Biochemist: Which surface does this 87-residue minibinder cover? The target is a minimal CRISPR polymerase domain-containing protein from the Terrabacteria group, possibly just one domain of it.

Target: MKKMYAFFDGDNIGSTIEILLTEGQIEKASNLSKNIQIALTEIEGFLKSKKGIEIIILGGDDILISYSSLEKEEALLEDVKSRFLKRTGNTMSCGVSENLSEAIWNLHLAKLYGKNMIKGIK

Starting binder: SDDEEIDEGEEAFDEIADAADAGDTEKFARLAKQFSELASEIANLPLEKVLEFLARLRRVARRRRSFILRFLYRKLVQFFRRAAARR

A model of the two together, with the target as the first chain:
Amino acid sequence: MKKMYAFFDGDNIGSTIEILLTEGQIEKASNLSKNIQIALTEIEGFLKSKKGIEIIILGGDDILISYSSLEKEEALLEDVKSRFLKRTGNTMSCGVSENLSEAIWNLHLAKLYGKNMIKGIK
Amino acid sequence: SDDEEIDEGEEAFDEIADAADAGDTEKFARLAKQFSELASEIANLPLEKVLEFLARLRRVARRRRSFILRFLYRKLVQFFRRAAARR
């Protein structure tokens, strides 16, 4: 069985925080930071409830997981994005591959193609 | 010393790309954690040392033509900006 990697990264987090601070909305910037932490905690619990998923990186606004075989792969990965969006108001992009470097490249492509998408499924 | 930390950080940065290219996820995760700890220590240095570190990492990323290192460099710049704002 081939091991797959999925690398998620929050969209526009840095620029959203910068805009809020520039507008003097310090409380909203702080709440976004708190909501990101809450989102990552909730996503951790969700992923740990699934058989066969290894969490490699979970921090900041980044998530890297690996898995060998996953029932309804795309639906699960979209569920991660949905949980992050619900808590933060920001989307995530994701890159997938059996090769870690290619997964990171696919994440880059997702960002280039408009964000809020998964590249490399199939 | 300050220079030793910067040297260690540059070496770790270079090794992260190698681990990613090799698909060695245990090594990648270990190096990423070590690098994060080093970056936190470097963030406490005088601004000119932080800027020196970033310039060296940018050079490594360009020399290797590594999109992985460019991705990490961008994340690191944001990390240091946030750390500087807290000083």

Structural biologist: The site spans helices, strands and loops, and mixes hydrophobic with charged side chains. Every structure and binding change here is a computational prediction, not an observation.

Biochemist: Each step alters the incumbent, the best design so far. What is the net effect of changing the binder's phenylalanine 28 to valine and isoleucine 68 to arginine?

Structural biologist: A predicted loss in binding. Helix 2 loses an aromatic ring and helix 4 gains a charge, but neither the start nor the variant docks convincingly, so contacts cannot explain it.

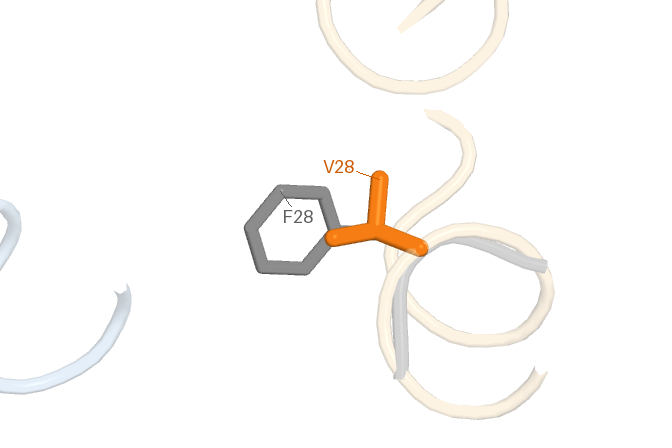
Phenylalanine 28 to valine, with the old binder laid onto the new pose, old side chain gray and new orange; target residues would be blue, but none is close enough. These views use one predicted model apiece and draw its polar contacts as dashes; the description keeps to bonds found in a majority of the models.

Biochemist: Does alanine 20 to glutamine with lysine 75 to glutamine make a stronger or weaker binder?

Structural biologist: Weaker, by prediction. Helix 1 gains an amide and helix 4 loses a positive charge, again without a reliable pose to interpret.

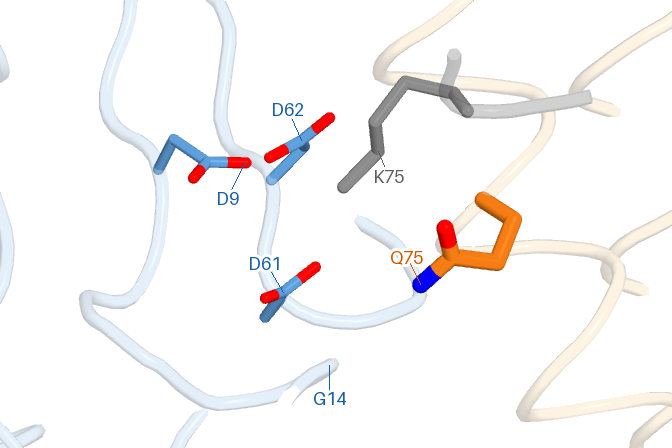
Lysine 75 to glutamine, with target Asp9, Gly14, Asp61 and Asp62.

Biochemist: With alanine 29 to leucine and isoleucine 68 to glycine, would binding suffer?

Structural biologist: Yes, it is expected to. Leucine enlarges a helix 2 side chain and glycine may loosen helix 4, though the binder's placement stays uncertain.

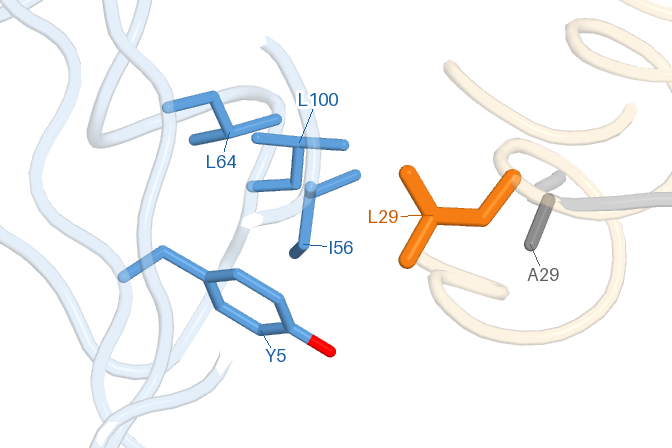
Alanine 29 to leucine, old binder overlaid on the new pose, with target Tyr5, Ile56, Leu64 and Leu100.

Biochemist: Does alanine 20 to tyrosine with arginine 82 to leucine give a weaker or stronger partner?

Structural biologist: Apparently neither, as modelled. Adding a ring to helix 1 and removing a charge from helix 4 leaves the pose unresolved, and the start remains the incumbent.

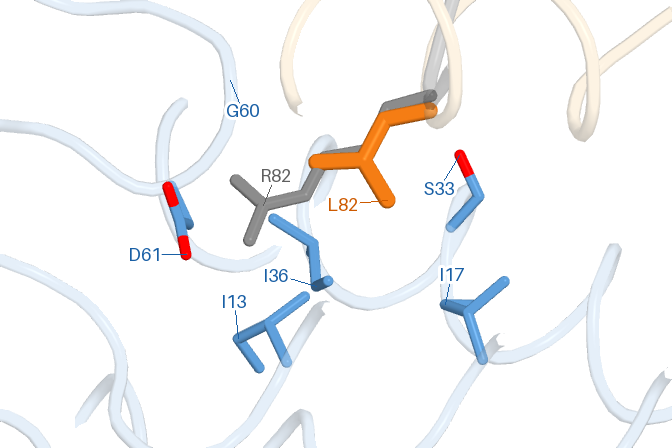
Arginine 82 to leucine, old binder overlaid on the new pose, with target Ile13, Ile17, Ser33 and Asp61.

Biochemist: Do phenylalanine 71 to serine and arginine 82 to proline compromise recognition?

Structural biologist: Yes, predicted recognition is compromised. Both sit in helix 4, where serine removes hydrophobic bulk and proline could disrupt the backbone. With no trustworthy pose, that is only inference.

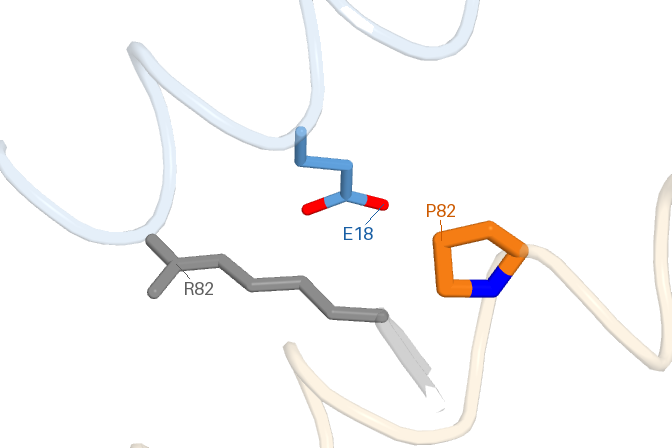
Arginine 82 to proline, old binder overlaid on the new pose, with target Glu18.

Biochemist: Are threonine 25 to asparagine and arginine 86 to glutamine likely to make the binder stickier?

Structural biologist: Yes, far stickier in the prediction, and this becomes the incumbent. A well-defined pose emerges. The binder's Asn25, in helix 2, rests against target Tyr5 and Asn99 and hydrogen-bonds to the backbone of Glu98 and Leu100. Its Gln86, in helix 4, just grazes target Ser33. An amide is well suited to gripping exposed loop backbone, so Asn25 may be an anchor, but the substitutions arrive together and share the credit.

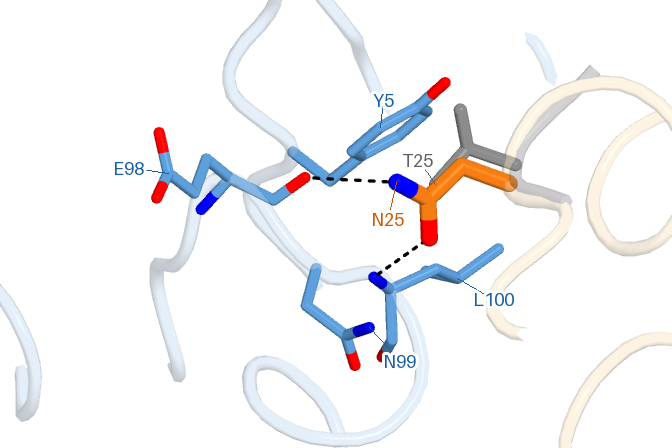
Threonine 25 to asparagine, old binder overlaid on the new pose, with target Tyr5, Glu98, Asn99 and Leu100.

Biochemist: What is the net effect of phenylalanine 28 to tyrosine with glutamine 86 to leucine?

Structural biologist: A large predicted loss. In the incumbent, Phe28 nestles against target Leu100, Ser101 and Ile104; the variant no longer settles into a dependable pose. A hydroxyl may be hard to bury in that mostly hydrophobic patch, although leucine also removes the polar group near target Ser33.

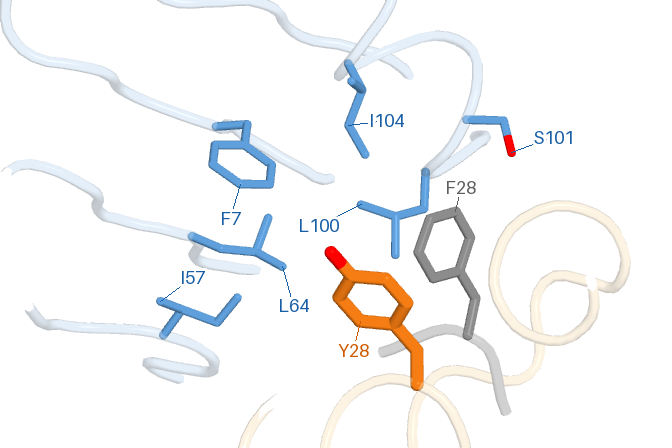
Phenylalanine 28 to tyrosine, with target Phe7, Ile57, Leu100, Ser101 and Ile104.

Biochemist: Is the binder stronger or weaker with phenylalanine 67 to glutamate and isoleucine 68 to asparagine?

Structural biologist: Much weaker, as computed. The binder's Phe67 lies across target Ile104, Trp105 and His108, whereas glutamate only brushes Trp105. Asn68 keeps isoleucine's contacts with target Ser101 and Ile104 and adds a hydrogen bond to Ser101, but the binder's Phe71 loses target Phe7. One new polar bond seems poor compensation for the lost nonpolar packing.

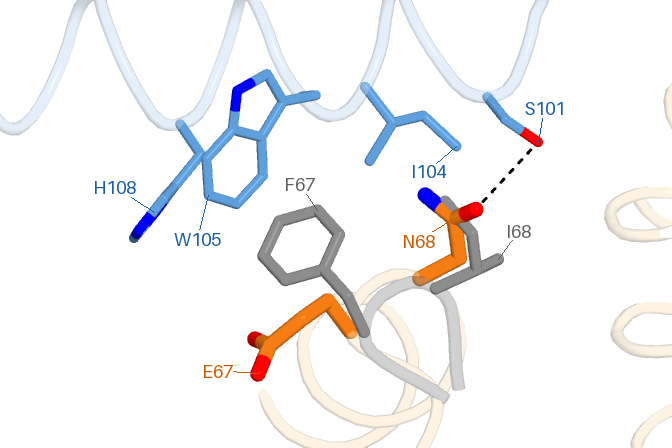
Phenylalanine 67 to glutamate and isoleucine 68 to asparagine, with target Ser101, Ile104, Trp105 and His108.

Biochemist: Would binding suffer with glutamate 26 to alanine and phenylalanine 67 to leucine?

Structural biologist: Yes, the model has it suffering badly. Glu26, in helix 2, only skims target Lys3 and Tyr5, and alanine retains just the touch on Tyr5. Leu67, like glutamate, scarcely reaches target Trp105. The binder's Phe28 also loses target Ser101, and its Phe71 loses Phe7. Hydrophobicity alone may be insufficient at 67, though the lost charge at 26 could contribute.

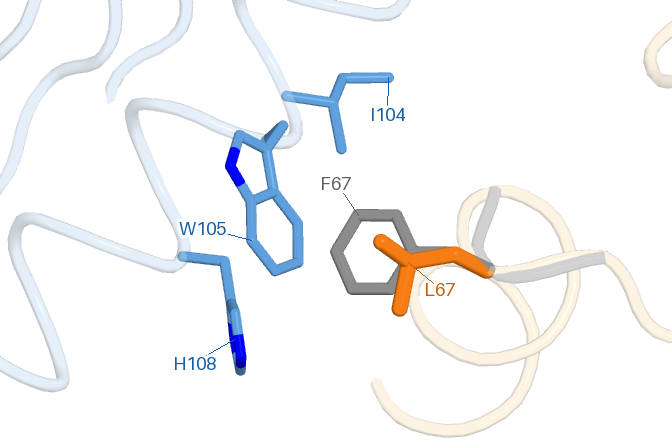
Phenylalanine 67 to leucine, with target Ile104, Trp105 and His108.

Biochemist: Does phenylalanine 28 to methionine with alanine 32 to isoleucine give a weaker or stronger partner?

Structural biologist: Stronger, it appears from the prediction, so both substitutions join the incumbent. Met28 keeps target Leu100 and Ser101 but gives up Ile104. One helical turn along, Ile32 packs against target Ile57, a strand residue that alanine hardly reached. Flexible methionine and bulkier isoleucine may fit this hydrophobic surface better as a pair; neither is tested alone.

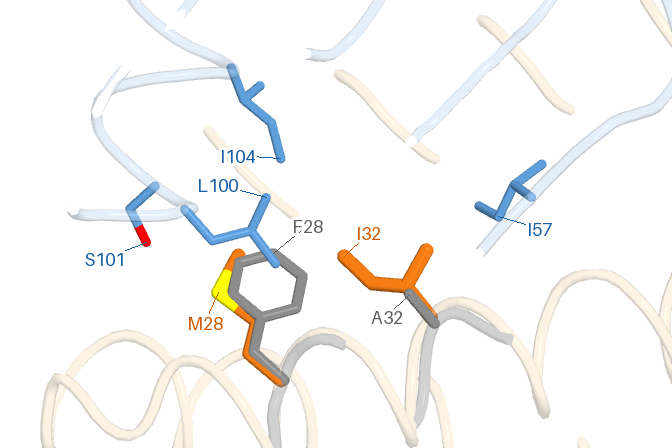
Phenylalanine 28 to methionine and alanine 32 to isoleucine, with target Ile57, Leu100, Ser101 and Ile104.

Biochemist: Do glutamate 26 to aspartate and glutamine 78 to arginine compromise recognition?

Structural biologist: No, predicted recognition is essentially unaffected, and the incumbent stays. Its Glu26 now forms a salt bridge with target Lys3; aspartate preserves that and adds a hydrogen bond to Tyr5. Neither residue at 78, in helix 4, makes a lasting contact, while the binder's Lys75 loses packing with target Asp9 and its bridge to Asp61. Gains and losses may cancel.

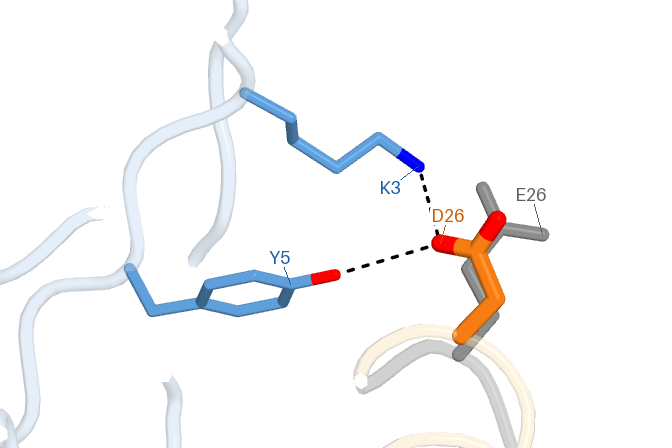
Glutamate 26 to aspartate, with target Lys3 and Tyr5.

Biochemist: Are alanine 20 to tyrosine and phenylalanine 67 to methionine likely to make it stickier?

Structural biologist: No, it is predicted to be far less sticky. The incumbent's Ala20 lightly touches target Ser101 and its Phe67 covers Ile104, Trp105 and His108, but the variant has no credible pose. Tyrosine might crowd the interface; its earlier neutral result comes from a design with no settled pose. Still, every replacement of Phe67 accompanies a large loss, suggesting that its flat ring matters.

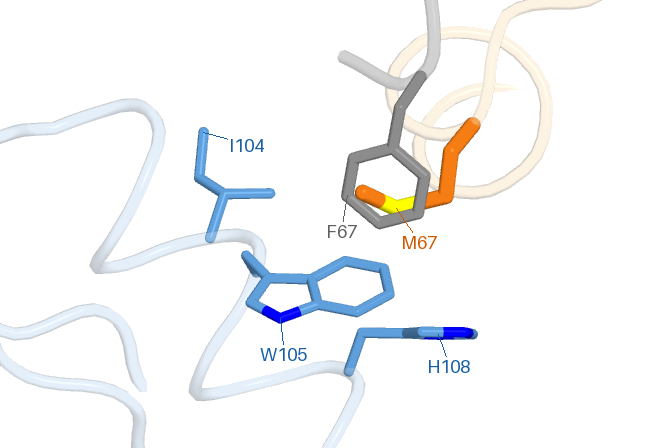
Phenylalanine 67 to methionine, with target Ile104, Trp105 and His108.

Biochemist: What is the net effect of isoleucine 68 to valine with phenylalanine 79 to leucine?

Structural biologist: Essentially none is predicted, so neither is kept. Val68 meets target Ser101 and Ile104 just as isoleucine does. Leu79 skirts target Gly60 and Asp61, where phenylalanine has no consistent contact. Position 68 seems to accept a smaller branched hydrophobe, whereas arginine, glycine and asparagine all appear in poorer designs.

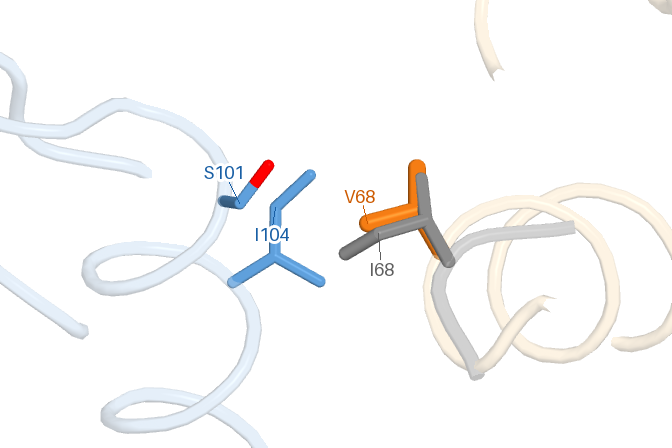
Isoleucine 68 to valine, with target Ser101 and Ile104.

Biochemist: Is the binder stronger or weaker with glutamine 78 to arginine and arginine 82 to leucine?

Structural biologist: Neither; it is modelled about on par with the incumbent, which stands. Arg82 lies along target Ile13 and Ile17 and pairs with Asp61. Leucine gives up that salt bridge but keeps both isoleucines, reaches Ile36, Gly60 and Asp61, and makes a backbone hydrogen bond to Ser33. The binder's Arg78 now bridges target Asp9 and Asp61, while its Lys75 loses the Asp61 bridge. The charge pairing seems merely to move.

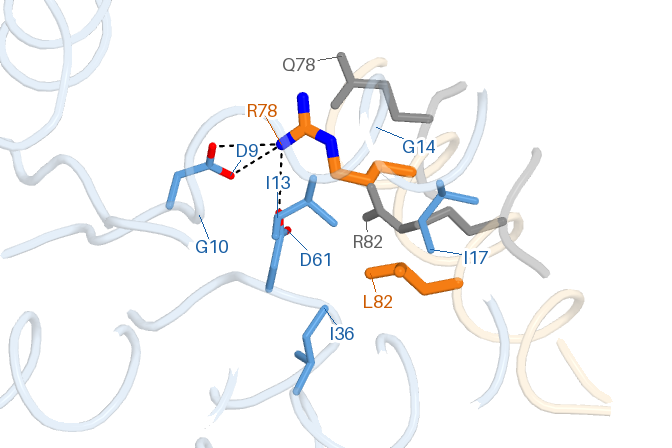
Glutamine 78 to arginine and arginine 82 to leucine, with target Asp9, Ile13, Ile17, Ile36 and Asp61.

Biochemist: Would binding suffer with glutamine 78 to arginine and alanine 84 to leucine?

Structural biologist: No, it is expected to hold steady, leaving the incumbent in place. Position 84, in helix 4, has no stable contact either way. Arg78 again bridges target Asp9 and Asp61, and the binder's Lys75 again loses its Asp61 bridge, so they may compete. The binder's Ala29 and Arg82 also slip off target Ile56 and Ile17, respectively.

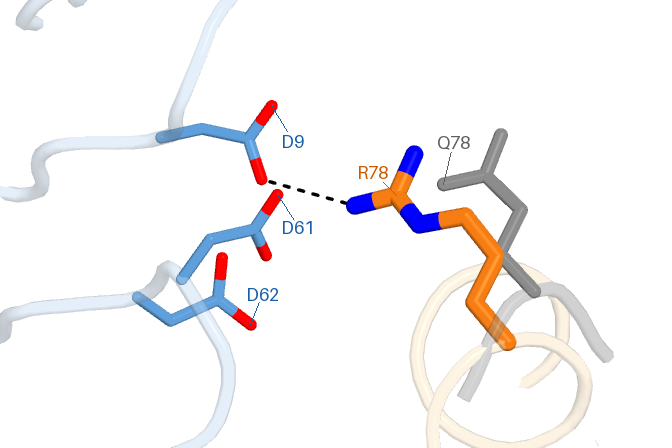
Glutamine 78 to arginine, with target Asp9, Asp61 and Asp62.

Biochemist: Does glutamate 5 to alanine with arginine 82 to leucine give a weaker or stronger partner?

Structural biologist: Apparently neither, by prediction, and the incumbent is retained. Position 5, in helix 1, has no steady hold on the target before or after. Leu82 keeps target Ile13 and Ile17 and trades the Asp61 salt bridge for packing around Ser33, Gly60 and Asp61. The binder's Gln86 gains a hydrogen bond to target Gln37. Added packing plausibly offsets the lost charge pair.

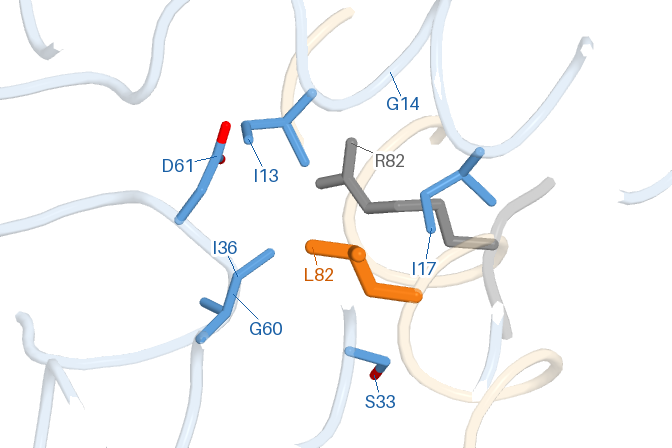
Arginine 82 to leucine, with target Ile13, Ile17, Ser33, Gly60 and Asp61.

Biochemist: Which design is best overall?

Structural biologist: The one combining threonine 25 to asparagine, phenylalanine 28 to methionine, alanine 32 to isoleucine and arginine 86 to glutamine. It has a confidently modelled interface and far better predicted binding than the start.

Final binder: SDDEEIDEGEEAFDEIADAADAGDNEKMARLIKQFSELASEIANLPLEKVLEFLARLRRVARRRRSFILRFLYRKLVQFFRRAAAQR

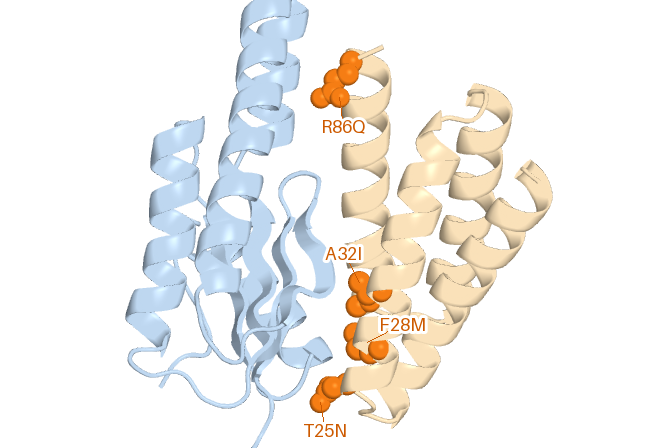
The final complex, target pale blue and binder pale orange, with side chains that differ from the start as orange spheres.

Biochemist: What does this target want from a binder?

Structural biologist: On binder helix 2, the predictions favor an amide at 25 for the target's Glu98–Leu100 backbone, an acid at 26 facing Lys3, and methionine at 28 with isoleucine at 32 against Leu100 and Ile57. The binder's Ala29 and Lys33 meet target Ile56, the lysine through a hydrogen bond to its backbone.

On helix 4, they favor phenylalanine at 67 over target Ile104, Trp105 and His108, isoleucine or valine at 68, and phenylalanine at 71 against Phe7, Ile104 and Leu107. Lysine at 75 complements target Asp9, Asp61 and Asp62, arginine or leucine at 82 covers Ile13 and Ile17, and glutamine at 86 hydrogen-bonds to Ser33.

They disfavor replacing the binder's Phe67, putting polar residues or glycine at 68, valine or tyrosine at 28, and proline at 82, while arginine at 78 brings no net gain. Because substitutions always come in pairs, each single-position preference remains an inference.